# Redesigning a minibinder against a MoaD/ThiS family protein

The target was a MoaD/ThiS family protein from an Aerophobetes bacterium.

Target sequence: MPEVLVKFYAGLKEKIGKSEVAVKANNPKEAIDALKYKLGDNFSRWVLGKDGLIKDHYVFLVNEQIVNKENLNTKKLKEGDILHIFPPIAGG

Starting binder: PFDILKKPKFSVKEARDFIEELEKEFKEEVMNFIAGAIIYIAASKNGQDLKGLKFTLKDLKEKAEELIEKYKDEEKQKEALEEILKILN

The predicted pose of the binder on its target:
């Protein structure tokens, strides 16, 4: 499985307590599952909805490309890819 | 200031790098908004499908106006928000 870096932006850094975390994953859904395991309830509380996917209004990028919530399990990751998570514009 | 946002074109990578430069300059709520607005502008200028953002240009303008009123007594926050709103218009 490729190793990828996950970066948290703006106010999300403080809520997670880290600016970046490395995980091994074939797609963003697997990366999210690895983050849940590695970071625990704090990550899930701030970032994930009831469906185990990124909450609505968060922004998720793979490198420079926006990835819709619907494509998290189909986007293929490569070694050295960087996943970027931004908090919502509303509700801080 | 937000001079990069006034350029006719800049990459999403440049936008992310700029967001990282700004992250500790503003209060959390304002910085969260600024980051989202910058990514929206960059993605739009690069022709990306904006459906993944789950907010629209109208949402950004309305939120900017709300935050300008909320932070009207905090000059640094207010000026940044006004600059972003000007760029969005």
């Amino acid at each position: 499985m490729p190793e990828v870096l996950v970066k948290f932006y703006a106010g999300l850094k403080e809520k997670i307590g880290k600016s970046e975390v490395a995980v091994k994953a074939n797609n963003p859904k697997e990366a999210i599952d690895a983050l849940k395991y590695k970071l625990g309830d704090n990550f899930s509380r701030w970032v994930l909805g009831k469906d185990g996917l990124i909450k609505d209004h968060y922004v998720f990028l793979v490198n420079e490309q926006i990835v819709n919530k619907e494509n998290l399990n189909t986007k293929k990751l490569k070694e050295g890819d960087i996943l970027h998570i931004f908090p919502p514009i509303a509700g801080g | 200031p937000f001079d990069i946002l006034k350029k006719p074109k800049f990459s999403v990578k440049e936008a992310r790098d700029f967001i990282e430069e700004l992250e500790k300059e503003f209060k959390e709520e304002v910085m969260n908004f600024i980051a989202g607005a910058i990514i929206y502008i960059a993605a739009s200028k690069n022709g990306q499908d904006l459906k993944g953002l789950k907010f629209t240009l109208k949402d950004l303008k309305e939120k900017a106006e709300e935050l300008i009123e909320k932070y009207k007594d905090e000059e640094k926050q207010k000026e940044a928000l006004e600059e972003i709103l000007k760029i969005l218009n």

The structures and binding effects described here were all computed; none was measured.

## E20->K/I39->V

By the model's reckoning, the E20->K/I39->V variant was a weaker binder than the working design, which stayed as it was. The binder's E20, on helix 1, had formed a salt bridge with the target's K7 and a hydrogen bond to Y9, and had packed against Y9. K20 kept only the packing and placed a like charge close to K7. On helix 2, I39 had rested on F86, and V39 touched both L61 and F86. Elsewhere, the binder's R16 exchanged its hydrogen bond to H84 for a salt bridge with E64. The reversed charge beside K7 probably hurt, but the two edits were not separated.

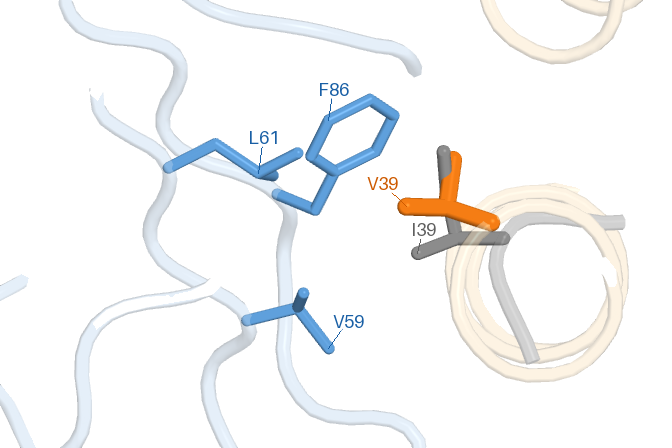
Close-up of I39->V, with the old side chain in gray, the new one in orange and the target's V59, L61 and F86 in blue. Each close-up shows one of several predicted models, with close polar atoms joined by dashes; the text counts only contacts that most of the models share.

## V12->R/F33->H

Against the working design, V12->R/F33->H was predicted to leave the binder a far poorer one, and it was not carried forward. The binder's V12, on helix 1, had packed against the target's E64 and hydrogen-bonded to it through its backbone. F33, on helix 2, had only grazed I89. The model could not place either new side chain with confidence. An arginine near the acidic E64 might look attractive on paper, but without a trustworthy pose the contacts could not explain the large loss, nor show which edit caused it.

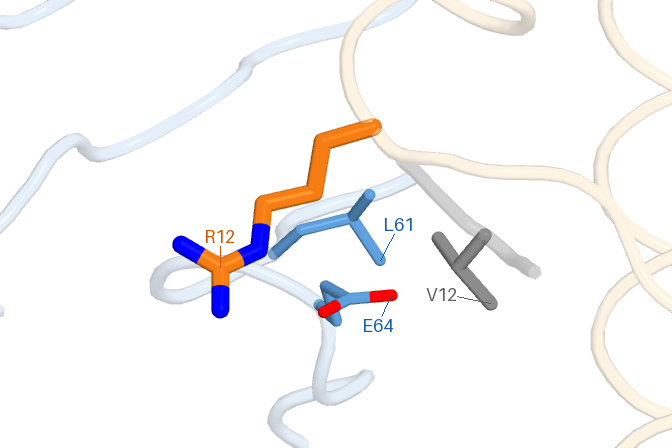
Close-up of V12->R, with the variant laid onto the earlier design's pose and the target's L61 and E64 drawn.

## G52->T

In the predictions, the G52->T variant looked like neither a better nor a worse binder than the working design, which was kept. G52 sat in the binder's loop between helices 2 and 3, where its backbone hydrogen-bonded to the target's N68. T52 also hydrogen-bonded to N68 and packed against it. The added contact was probably too small to matter, since the polar link to N68 was already present.

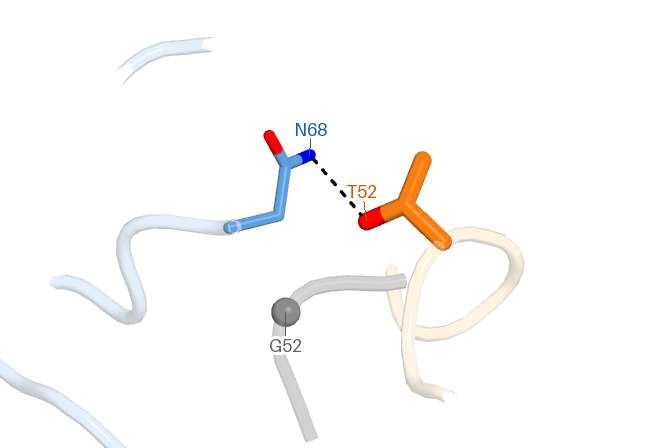
Close-up of G52->T, with the old binder laid onto the new pose and the target's N68 drawn.

## R16->L

R16->L, predicted call: better. The variant became the new working design. On helix 1, the binder's R16 had packed against the target's L61, H84 and F86 and hydrogen-bonded to H84. L16 gave up that bond and the contact with L61, but still packed against H84 and F86 and added Y9. The binder's A35 also came to rest on F86, while the backbone bond from V12 to E64 disappeared. A likely reason for the gain is that an uncharged, greasy side chain suits this largely aromatic patch better than a charged one.

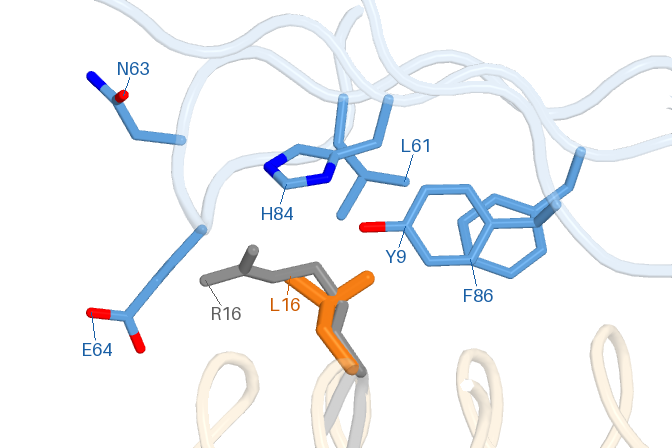
Close-up of R16->L, with the target's Y9, L61, N63, E64, H84 and F86 drawn.

## I87->V

Variant I87->V behaved, in the model, as a binder equivalent to the working design, and the isoleucine was retained. Position 87, on helix 4 near the end of the chain, had no steady contact with the target before or after the edit. Small shifts appeared elsewhere: the binder's I39 gained L61, K54 gained D56, and E20 lost its hydrogen bond to Y9. The flat result fits a modest trim between two similar greasy side chains away from the interface.

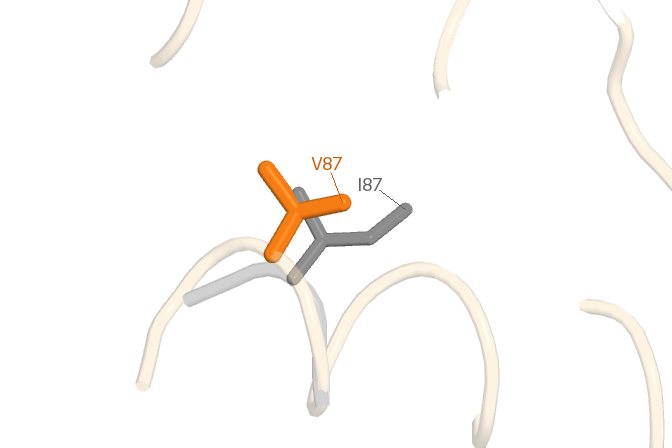
Close-up of I87->V, where no target residue is close enough to be drawn.

## F33->S

Binding strength for the F33->S variant was predicted to be lower than for the working design, so the phenylalanine stayed. On helix 2, both F33 and S33 made only slight contact with the target's I89, so the direct contacts did not account for the drop. The one recorded change lay next door, where the binder's N32 lost the hydrogen bond from its side chain to the backbone of G11. That lost bond may have contributed.

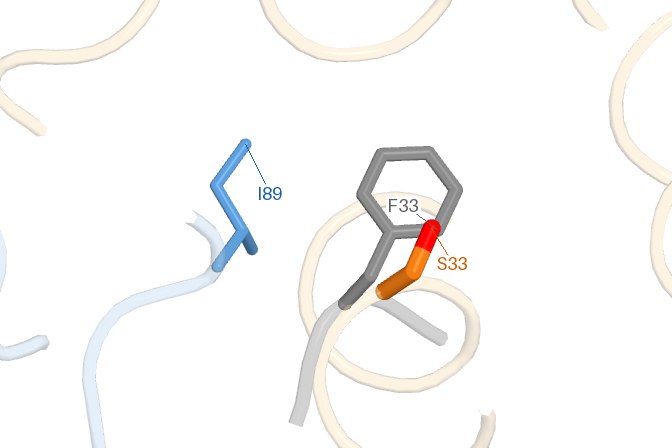
Close-up of F33->S, with the target's I89 drawn.

## L53->Q

By the model's reckoning, the L53->Q variant was a weaker binder than the working design, and it was set aside. The binder's L53, in the loop between helices 2 and 3, had packed against the target's V59 and I66. Q53 left both and hydrogen-bonded to N68 instead. Nearby greasy residues partly filled in, with F33 reaching I89, I39 reaching L61 and L50 reaching I66, while E23 lost its packing against K13. The probable cost was putting a polar side chain where the target offers a greasy surface.

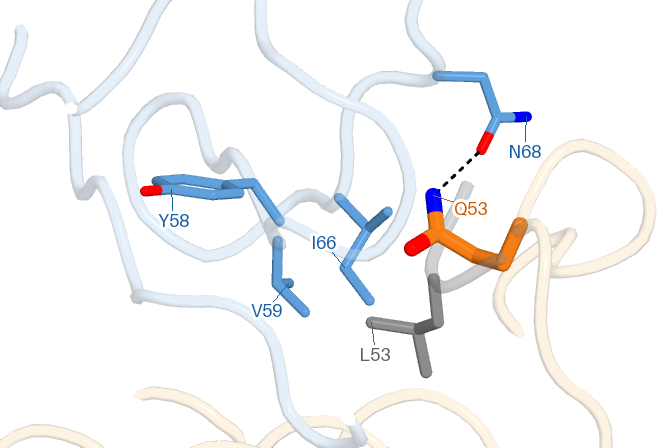
Close-up of L53->Q, with the target's Y58, V59, I66 and N68 drawn.

## A35->G

Against the working design, A35->G was predicted to leave the binder unchanged, and A35 was kept. This helix 2 residue had packed against the target's F86, and with glycine the contact faded to a light touch. The edit removed only a methyl group, so its share of the binding was probably small.

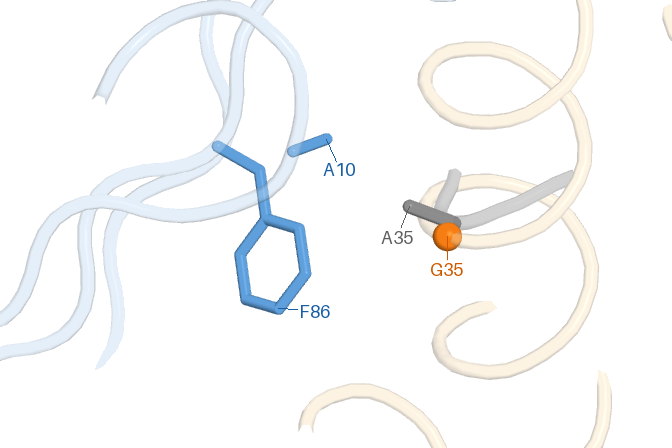
Close-up of A35->G, with the target's A10 and F86 drawn.

## K63->I

In the predictions, the K63->I variant looked like a better binder than the working design, and it took over that role. On helix 3, the binder's K63 had packed against the target's A90. I63 held that contact and added I89, although the binder's E20 lost its hydrogen bond to Y9. The gain probably came from matching a greasy side chain to two greasy target residues, where lysine had brought a charge with no partner.

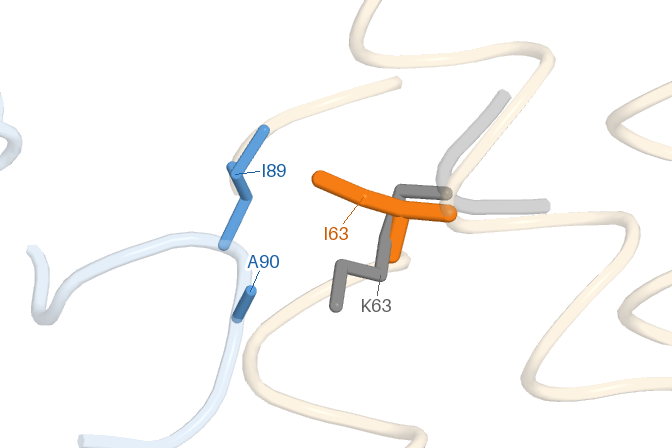
Close-up of K63->I, with the target's I89 and A90 drawn.

## L50->F/F55->L

L50->F/F55->L, predicted call: worse. The working design did not change. Both positions lie in the loop between helices 2 and 3. L50 had barely met the target's I66, whereas F50 packed against V59 and I66. Residue 55 packed against I89 as either phenylalanine or leucine. Meanwhile, the binder's L53 left V59 and I66 for I89, Q48 gained I66, and E20 lost Y9. The bulkier F50 may simply have taken L53's place rather than adding to it, though the share of each edit remained unknown.

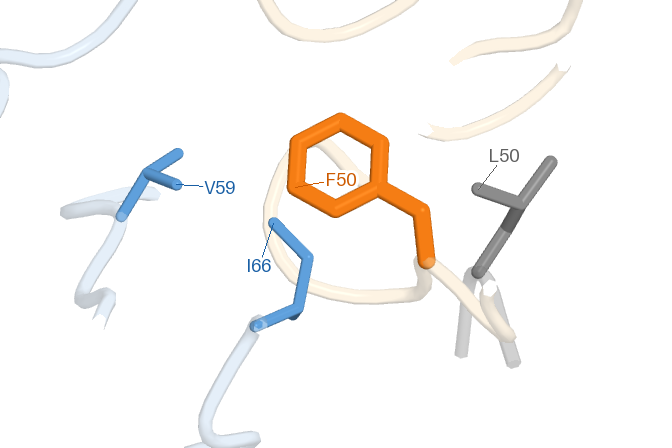
Close-up of L50->F, with the target's V59 and I66 drawn.

## L53->F

Variant L53->F behaved, in the model, as a binder equivalent to the working design, and L53 was retained. Both leucine and phenylalanine packed against the target's V59 and I66 from this loop position, and the binder's I39 gained L61. One greasy side chain replaced another on the same greasy surface, which probably explains why little changed.

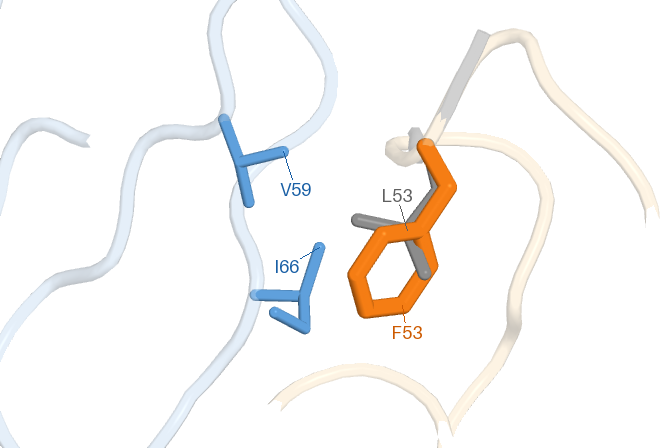
Close-up of L53->F, with the target's V59 and I66 drawn.

## E28->M/F55->E

Binding strength for the E28->M/F55->E variant was predicted to be lower than for the working design, and neither edit was carried forward. On helix 2, the binder's E28 had packed against the target's G11 and formed a salt bridge with K15. M28 packed against G11 and E14 but lost the charge pair. In the loop, F55 had packed against I89, and E55 found no steady contact. The binder's E23 also lost its hold on A10, and its E20 came close to the target's own E20, a like charge. Losing a charge pair and a greasy contact together plausibly weakened the design, but the edits cannot be weighed separately.

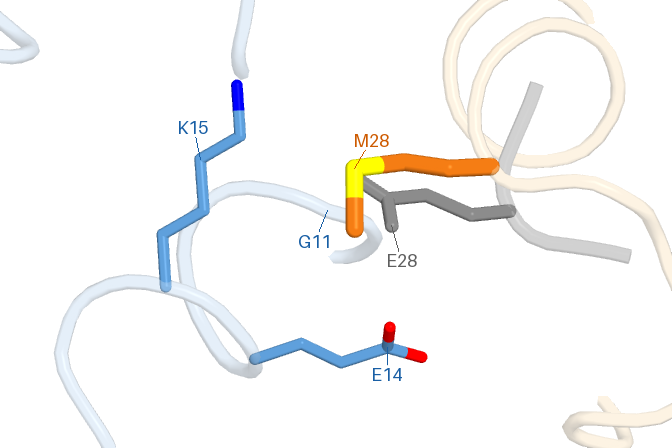
Close-up of E28->M, with the target's G11, E14 and K15 drawn.

## I39->M/K51->H

By the model's reckoning, the I39->M/K51->H variant was a weaker binder than the working design, which carried on unaltered. On helix 2, the binder's I39 had packed against the target's F86, and M39 packed against both L61 and F86. In the loop, K51 and H51 alike only brushed N68. The contacts offered no explanation for the loss, and the two edits were not tested apart.

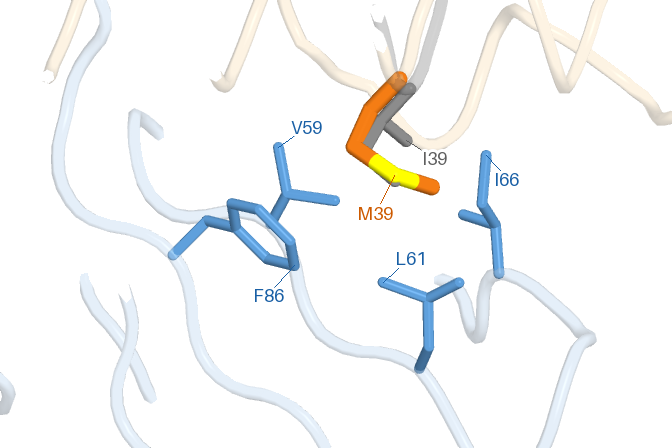
Close-up of I39->M, with the target's V59, L61, I66 and F86 drawn.

## N32->E

Against the working design, N32->E was predicted to leave the binder poorer, and N32 stayed. From helix 2, the binder's N32 had hydrogen-bonded through its side chain to the backbone of the target's G11 and packed against P87. E32 kept P87 but lost the bond. The binder's L16 also lost Y9, and both E23 and M31 lost A10, while E20 gained a hydrogen bond to Y9. The missing bond to G11 is the likeliest cause: glutamate is longer than asparagine and charged, and it did not replace it.

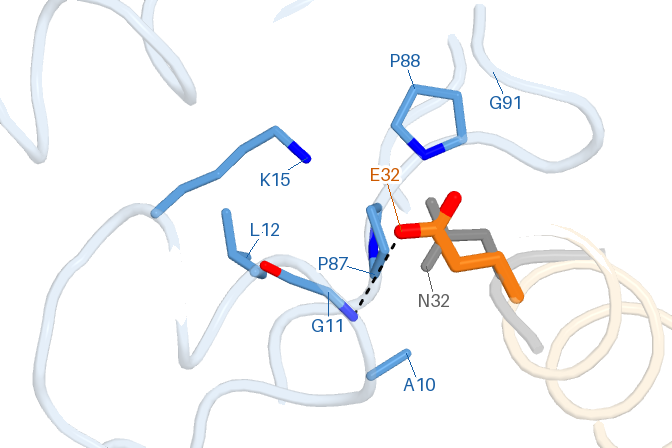
Close-up of N32->E, with the target's A10, G11, L12, K15, P87, P88 and G91 drawn.

## K54->G/K70->E

In the predictions, the K54->G/K70->E variant looked like a better binder than the working design, and it became the new one. In the loop, the binder's K54 had packed against the target's H57 and formed a salt bridge with the target's E70. G54 barely reached H57. Position 70 of the binder, on helix 3, had no steady contact as lysine or as glutamate, and L53 lost V59. The variant thus improved while losing contacts, which the interface does not explain. The benefit belongs to the pair, as neither edit was tried alone.

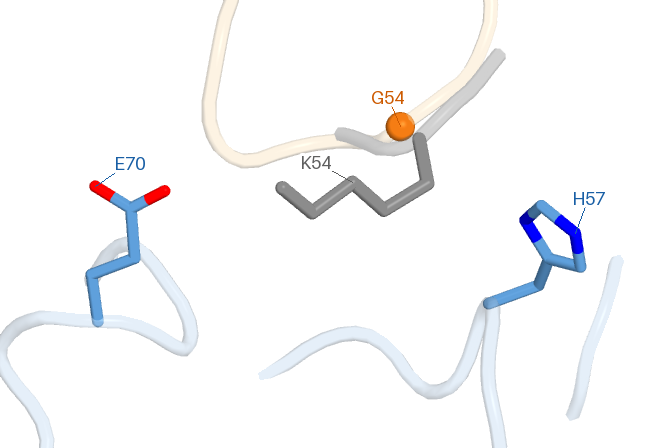
Close-up of K54->G, with the target's H57 and E70 drawn.

## K7->N/L81->A

K7->N/L81->A, predicted call: no difference. The working design was kept. The binder's residue 7, in the loop before helix 1, and residue 81, on helix 4, had no steady contact with the target before or after. The backbone hydrogen bond from the binder's K13 to E64 was lost. The flat result fits two positions away from the interface, although opposing small effects cannot be excluded.

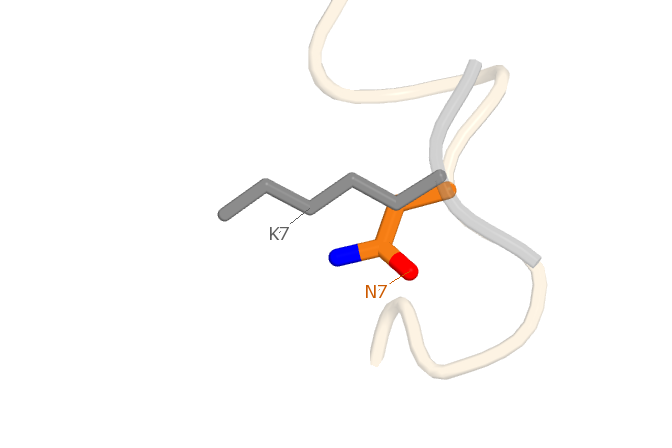
Close-up of K7->N, where no target residue is close enough to be drawn.

## E23->D/D49->P

Variant E23->D/D49->P behaved, in the model, as a binder equivalent to the working design, and neither edit was adopted. On helix 1, the binder's E23 had packed against the target's Y9, A10 and K13, hydrogen-bonded to the backbone of A10 and paired with the charge on K13. D23 held none of these steadily, probably because its side chain is shorter. In the loop, residue 49 only skimmed I66 in either form. The binder's I19 gained Y9 and A43 lost I66. Why so many lost contacts cost nothing overall is unclear.

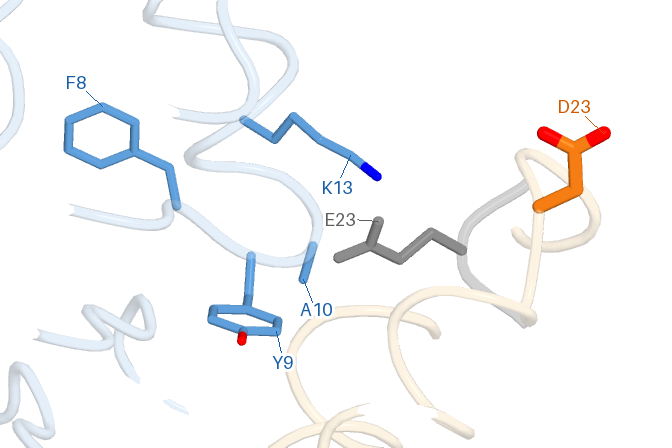
Close-up of E23->D, with the target's F8, Y9, A10 and K13 drawn.

## G54->Q

Binding strength for the G54->Q variant was predicted to be level with that of the working design, and G54 remained. This loop glycine had barely touched the target's H57. Q54 packed against H57 and hydrogen-bonded to the backbone of H57 and Y58, while the binder's A43 lost I66. The new bonds brought no predicted gain, perhaps because polar groups can bond to water just as well when the partners are apart.

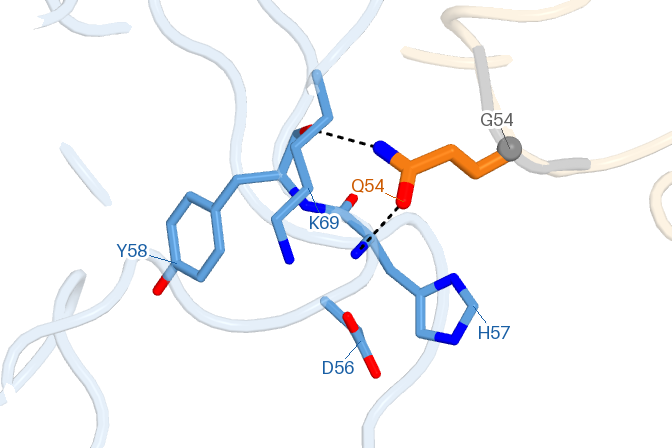
Close-up of G54->Q, with the target's D56, H57, Y58 and K69 drawn.

## The final design

The best design overall was the K54->G/K70->E variant, which also carried R16->L and K63->I. It was predicted to bind far more strongly than the starting design.

Final design: PFDILKKPKFSVKEALDFIEELEKEFKEEVMNFIAGAIIYIAASKNGQDLKGLGFTLKDLKEIAEELIEEYKDEEKQKEALEEILKILN

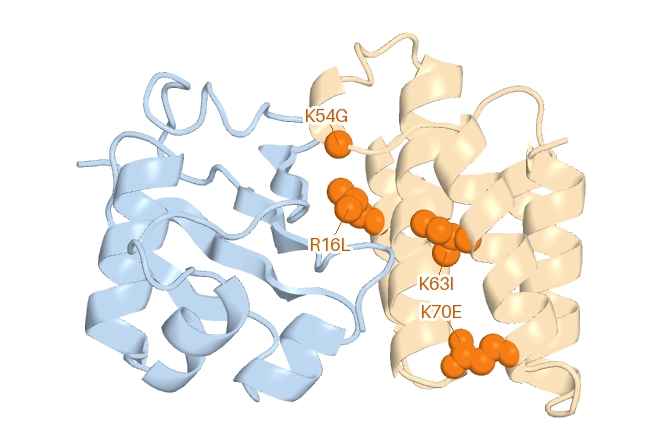
The whole final complex, with the target in pale blue, the binder in pale orange and the side chains that differ from the start shown as orange spheres.

## What this target wants from a binder

The predictions favor a greasy core ringed by a few well-matched polar contacts. At position 16, leucine suited Y9, H84 and F86 better than arginine did. At position 63, isoleucine suited I89 and A90 better than lysine did. Position 53 accepted leucine or phenylalanine against the greasy surface at V59 and I66, but not glutamine. I39 and F55 also pack against greasy target residues, but they were edited only alongside other positions, so their preferences are less certain.

Around this core, N32 should stay: its side chain holds the backbone of G11, and glutamate did not do so. Acidic residues at 20 and 28 face the target's K7 and K15, and keeping them is sensible, though both were changed only in pairs. E23 makes many contacts, yet its loss in a paired edit cost nothing predicted. V12 and K13 meet E64 through their backbones, and arginine at 12 is best avoided, with the caution that it was tried only together with F33->H. F33 itself is worth keeping, despite its slight contact.

The predictions advise against polar side chains on the greasy patch, like charges beside the target's lysines, and bulk that displaces a neighbor already packed well. They also warn against counting contacts: glycine at 54, paired with glutamate at 70, did better than a lysine with a salt bridge, and glutamine's extra hydrogen bonds at 54 added nothing.